# A nanobody against a helix-turn-helix protein

The target was the helix-turn-helix type 11 domain-containing protein from Candidatus Aenigmatarchaeota archaeon.

Target sequence: MVVFSLDKTIKVLIALARERLTKKQKLILRYLRDNHENITVTSLVPVLSEKLNCSESAVWNNLRSLRKASLVSYGCLDSKGIPAKLTDFGEIVSRELEVRV

Starting nanobody, numbered sequentially along the chain: QVQLVESGGGLVQAGGSLRLSCAASGSISSIAIMGWYRQAPGKERELVAAIFTGFDYPYYADSVKGRFTISRDNAKNTVYLQMNSLKPEDTAVYYCAALRGNSLTVYWGQGTQVTVSS

Co-folded model of the target and the binder:
């Protein structure tokens, strides 16, 4: 009989997800981890554009990738006013993030 | 709920090829990762390959790099594992898995047997 642990499977996948994150994506996740304000994605994008010194288009591209990866959630045309925040997976991936220069 | 259905397993000679398919259905909008695990008799289940929604780089175990290719057809919500240059050591039950990001839930398929004869 095969013994399978959810924690072991999640730990491997968490580590692999962290390896796939770009520097900008890590910084976005850390910002959301450290800033629990009710901020919409449309208000968040200019803030991140300034903090990351990149275009708003680049911020949007990274946020879309993070949303596709189910690491962040935010409102869209049909769900206005929903704050940008980490998902449960985003919360656990964001723990122990390293950003190097 | 997410349902995963594998197909494509079977018996093949060493050096041969097989293509596994995993069709996902149900509440699939928040799936962050899909991948393939395998388990040979008397061994622990191991991750073989994984594809990460929203990222460009799939994962491959060292034992399969260069021989196996994971891919995804988003229109069909199906993940494939192309297995080339098969070896007897690849003999295992192959399981499709999906991680739902909003609940940290892992869903499993029923498994499909791959047997590589020498």
């Amino acid at each position: 009989m095969v013994v399978f642990s959810l924690d072991k499977t999640i730990k491997v996948l968490i580590a692999l997800a962290r390896e796939r994150l770009t520097k900008k994506q890590k910084l976005i996740l850390r910002y959301l981890r450290d800033n629990h304000e009710n901020i919409t994605v449309t208000s968040l994008v200019p803030v991140l554009s300034e903090k990351l010194n990149c275009s708003e288009s680049a911020v949007w591209n990274n946020l879309r990738s993070l949303r596709k990866a189910s690491l962040v959630s935010y409102g869209c045309l049909d769900s206005k006013g929903i704050p940008a925040k980490l998902t449960d997976f985003g919360e656990i991936v964001s723990r122990e993030l390293e950003v190097r220069v | 709920q997410v349902q995963l259905v594998e197909s494509g397993g079977g018996l093949v000679q060493a050096g041969g090829s097989l293509r596994l398919s995993c069709a996902a259905s149900g509440s699939i909008s928040s799936i962050a990762i899909m991948g393939w695990y395998r388990q040979a008799p008397g061994k622990e289940r191991e991750l073989v390959a994984a594809i990460f929604t929203g990222f460009d780089y799939p994962y491959y175990a060292d034992s399969v790099k260069g021989r196996f290719t994971i891919s995804r057809d988003n229109a069909k919500n199906t993940v494939y594992l192309q297995m080339n240059s098969l070896k007897p050591e690849d003999t295992a039950v192959y399981y499709c898995a999906a991680l739902r990001g909003n609940s940290l839930t892992v869903y499993w398929g029923q498994g499909t047997q791959v047997t590589v004869s020498s």

All structures and binding effects here were model predictions, and experiments might show otherwise.

## CDR3 and the target's F89

The first mutant combined Y to W at position 59, L to V at 99, G to D at 101 and N to R at 102. Predictions placed it far below the starting design. Originally, the binder's Y59 lay against target L16, L99 against L13 and F89, and G101 shared a backbone hydrogen bond with F89. The mutant could not be placed reliably, so its contacts offered no explanation.

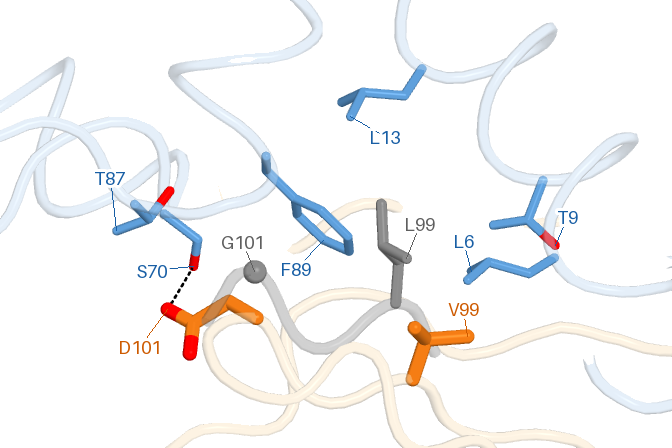
G to D at 101 and L to V at 99 near target L13 and F89, with old side chains gray, new ones orange and target residues blue. The close-ups each come from a single predicted structure, whose polar contacts are dashed; the discussion ignores those that don't recur across predictions.

Next came T to G at position 53 and V to I at 106, and predicted binding improved. Glycine gave up contact with target K68 but kept the backbone bond to A69. Isoleucine stayed on target I10 and left T9, while the binder's framework gained contacts with T9 and L13. Neither replacement could be credited alone, and both entered the working design.

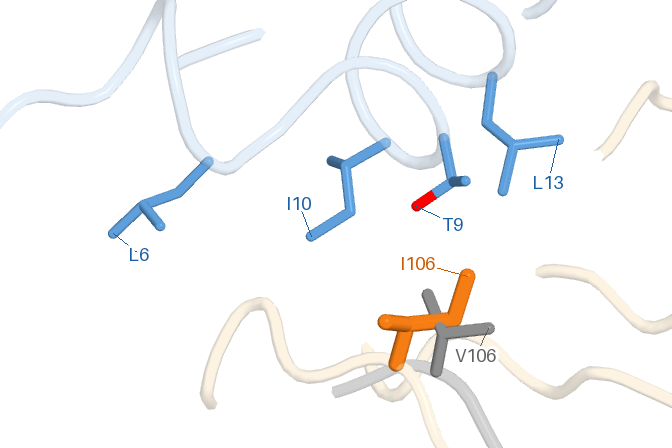
V to I at 106, with target T9, I10 and L13.

Replacing L with R at position 99 and N with R at 102 sharply reduced predicted affinity. R99 formed a salt bridge with target D7 but lost L13, R102 only grazed D88, and the binder shifted. A charge pair apparently could not make up for disturbing a hydrophobic patch.

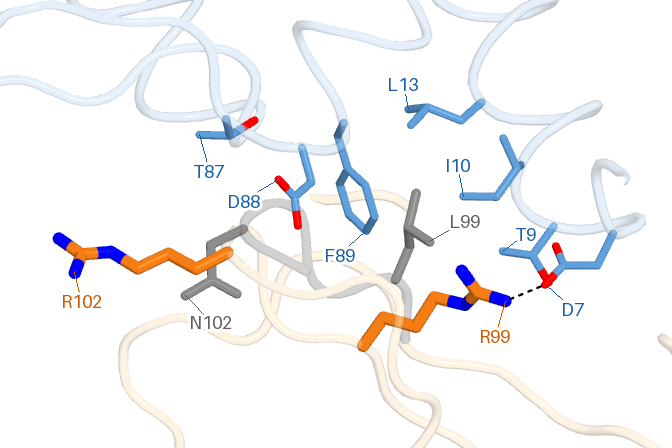
L to R at 99 and N to R at 102, with target D7, L13, D88 and F89.

## CDR2 and the surface around the target's R20

Y to M at position 59, with S to T at 103, was likely a major setback. Methionine kept target L16 and added R20, while threonine, like serine, hardly reached D88. The binder's F52 lost R20 and its L99 lost I10, but these modest rearrangements did not explain so large a drop.

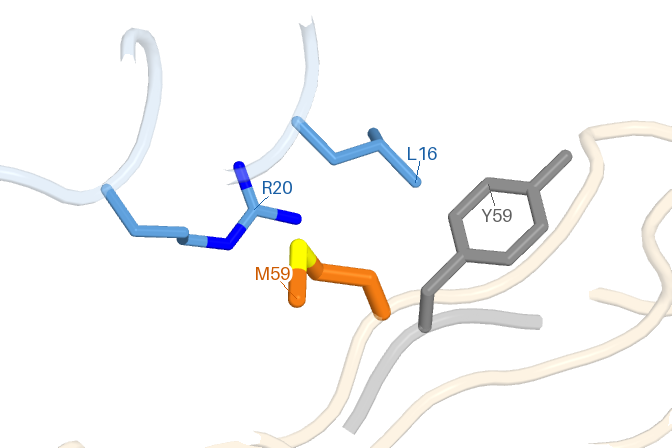
Y to M at 59, with target L16 and R20.

With G to Y at position 54 and F to Q at 55, predicted binding went down steeply. F55 had nestled among target R20, L21 and A69. Glutamine kept only R20, hydrogen-bonding to its backbone, while the new tyrosine spread across that pocket. Supplying a ring from the neighboring position seemed a poor substitute, despite its many contacts.

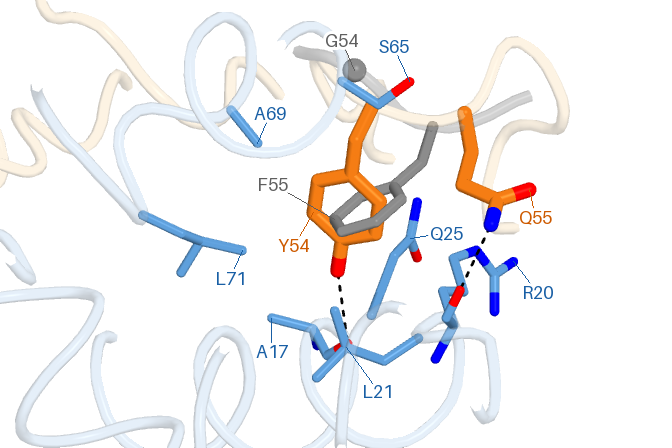
G to Y at 54 and F to Q at 55, with target A17, R20, L21 and A69.

Modelled binding was badly impaired under I to V at position 33, A to T at 50, and Y to F at both 57 and 59. The shorter V33 kept target L13 but lost F89, and T50 added little. F59 stayed on L16, whereas F57 lost its backbone bond and packing with R20. Loosening both sites may have contributed.

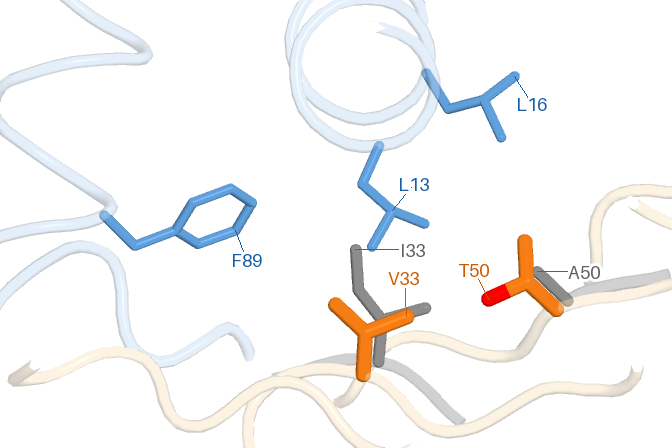
I to V at 33 and A to T at 50, with target L13, L16 and F89.

Another mutant carried A to I at position 50, Y to L at 57, Y to W at 59 and G to L at 101. Predictions put it far beneath the working design. The new side chains all found packing, variously on target V12, L13, L16, R20, S70 and F89. But the binder moved, and the backbone bonds from its positions 57 and 101 disappeared. Added hydrophobic bulk may have pushed it out of register.

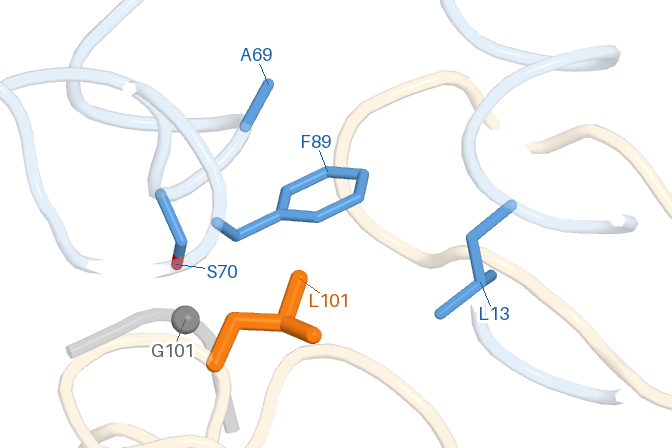
G to L at 101, with target L13, S70 and F89.

For F to M at position 55, G to R at 101, L to Y at 104 and I to G at 106, the prediction was greatly weakened binding. These positions had held the target's L21 pocket, F89, I92 and I10. No dependable arrangement emerged, so blame could not be apportioned.

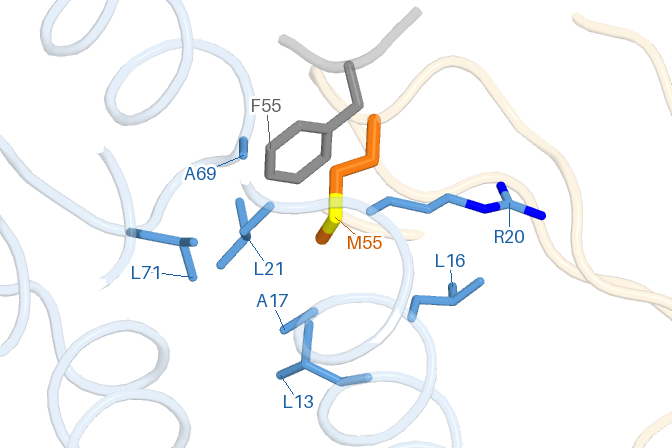
F to M at 55, with target R20, L21, A69 and L71.

Exchanging F for R at position 55 and N for H at 102 cut predicted affinity severely. Histidine brushed target T87 and D88, just as asparagine had. Arginine, however, abandoned the packing on R20, L21 and A69. That pointed to position 55, where a positive charge would suit neither a nonpolar pocket nor the target's own arginine.

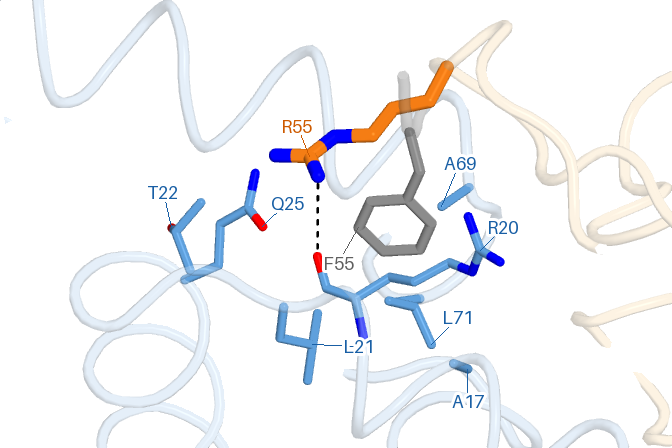
F to R at 55, with target R20, L21, T22 and A69.

## The loops flanking the target's A69, S70 and F89

G to T at position 101, with I back to V at 106, was probably a large step backward. Valine regained target T9. Threonine lay against S70 and F89, but the backbone bond to F89 vanished, as did the bond from the binder's S30 to S70. Glycine, lacking a side chain, may have allowed a closer backbone approach.

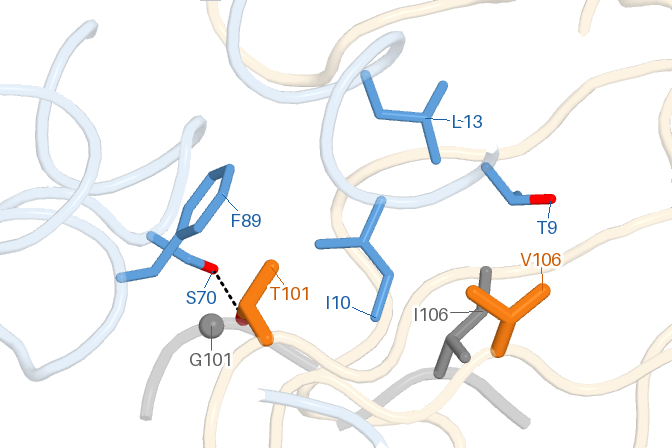
G to T at 101 and I to V at 106, with target T9, I10, S70 and F89.

After F to W at position 52 and N to R at 102, computed binding went down. Tryptophan kept target L16, left R20, reached A17, L71 and F89, and hydrogen-bonded to the backbone of A69. R102 gained a backbone bond with D88. Yet the binder shifted and lost its bond to S70, so the larger ring perhaps fitted only by displacing its neighbors.

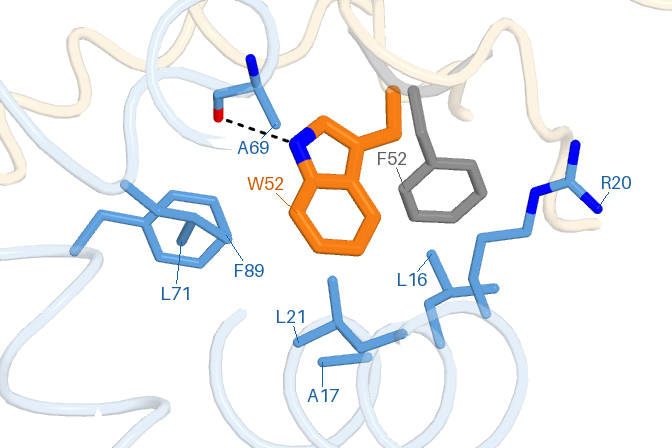
F to W at 52, with target L16, A69, L71 and F89.

Under A to V at position 32 and G to I at 53, modelled binding improved. Valine stayed on target F89, and the binder's F52 gained A17. Isoleucine only skimmed K68 and A69, losing the backbone bond, and other contacts disappeared too, so the contacts did not explain the gain. Both replacements joined the working design.

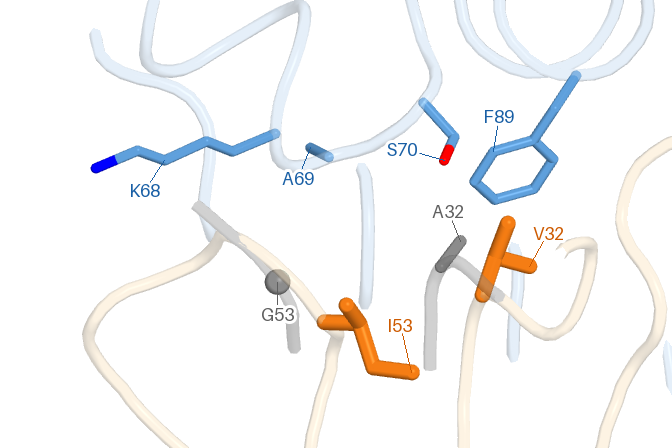
A to V at 32 and G to I at 53, with target K68, A69 and F89.

## CDR1, CDR3 and the edges of the interface

For P to T at position 58 and L to P at 104, predictions fell below the working design. Position 58 lost its backbone bond to target R20. Position 104 left I10 and I92 to hover near the target's N-terminus as the binder shifted. The rigid proline at 58 may have helped hold CDR2 in place.

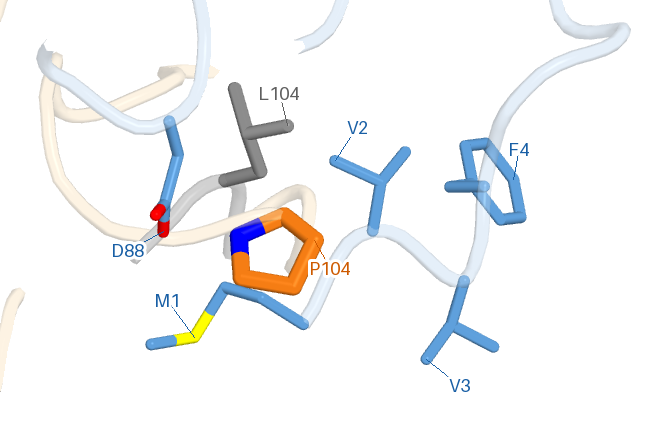
L to P at 104, with target M1, V2 and D88, and the old binder laid onto the new pose.

Then came V to R at position 32, S to R at 103, L to P at 104 and T to R at 105, and binding was predicted to strengthen. R32 rested on target S70 and F89, and this time P104 kept I92. R103 and R105 made only glancing contact, without salt bridges. The binder's F55 gained L71 and F89, and its L99 gained I14, suggesting better seating of existing hydrophobic residues. All four replacements were carried forward, so proline at 104 was tolerated in this company.

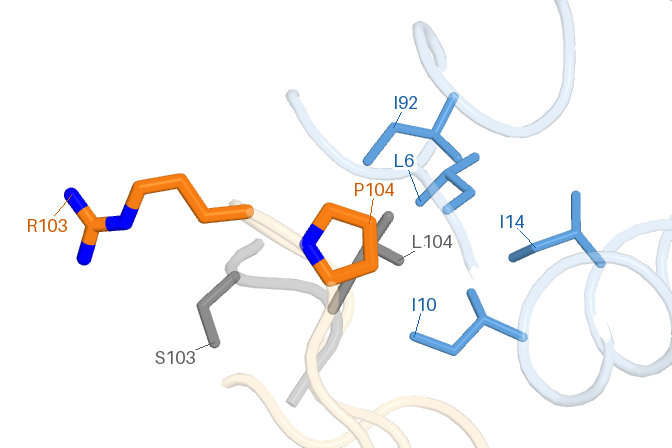
L to P at 104 and S to R at 103, with target I10, I14 and I92.

Combining R to Y at position 32, Y to E at 57, P to A at 58 and L to F at 99 greatly lowered predicted affinity. Y32 kept arginine's partners, and E57 formed a salt bridge with target R20, but both backbone bonds to R20 were lost. The binder shifted, and F99 traded target I10, L13 and I14 for T9 and F89. The rigid ring perhaps fitted that helix less well than leucine.

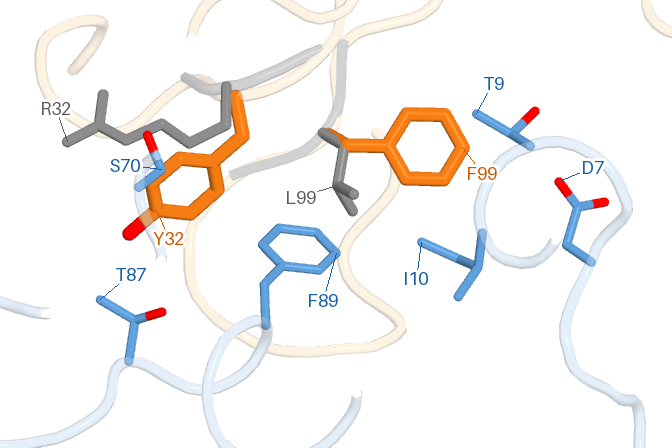
L to F at 99 and R to Y at 32, with target T9, I10, S70 and F89, and the old binder laid onto the new pose.

R to L at position 32, with Y to P at 57, was likely a serious setback. Leucine still met target S70 and F89. Proline kept the backbone bond to R20 but lost the ring's packing, while the binder's F55 lost F89 and its L99 lost I14. The backbone bond alone seemed insufficient, though position 32 could also have mattered.

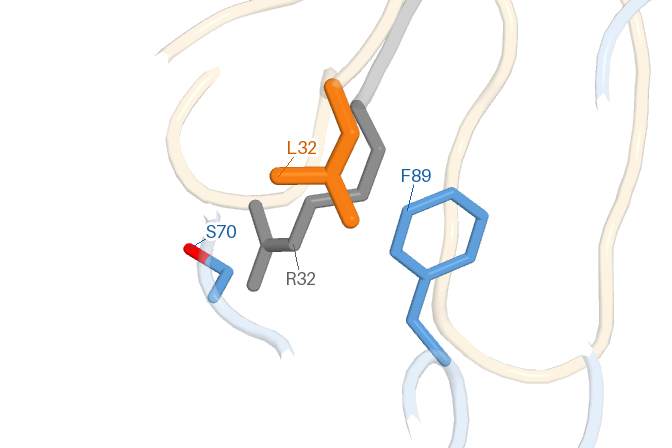
R to L at 32, with target S70 and F89.

## The whole interface

The best design carried R32, I53, R103, P104, R105 and I106, and was predicted to bind far better than the start, with a confidently modelled interface.

Final sequence: QVQLVESGGGLVQAGGSLRLSCAASGSISSIRIMGWYRQAPGKERELVAAIFIGFDYPYYADSVKGRFTISRDNAKNTVYLQMNSLKPEDTAVYYCAALRGNRPRIYWGQGTQVTVSS

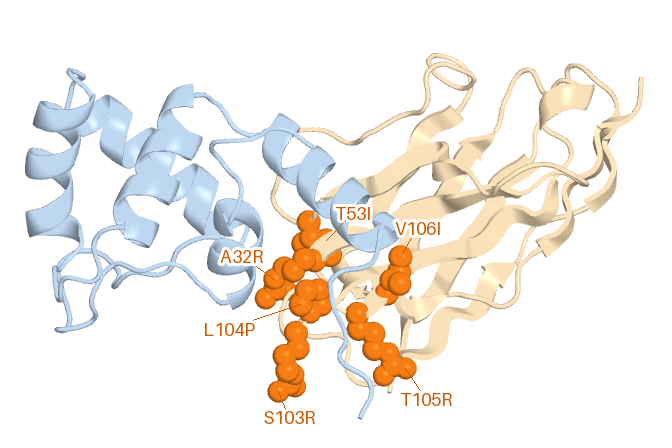
The final complex, with the target pale blue, the binder pale orange and side chains differing from the start as orange spheres.

Because replacements always came in groups, the lessons remained inferences. The predictions favored aliphatic side chains at binder positions 33, 99 and 106, covering target I10, L13, I14 and F89, with framework Y37, L47 and W108 alongside on T9 and L13. In CDR2 they favored aromatics: F55 in the pocket around target L21, A69 and L71, and F52, Y57 and Y59 along L16 to R20. The backbones of binder Y57 and P58 secured R20.

At the edges, the predictions accepted R32 against target S70 and F89, P104 against I92, and either glycine or isoleucine at binder position 53. They disfavored every mutant that replaced the binder's F55, Y57, Y59, L99 or G101, including those that gained salt bridges. Above all, they favored keeping the hydrophobic core seated and avoiding charge or extra bulk that moved it.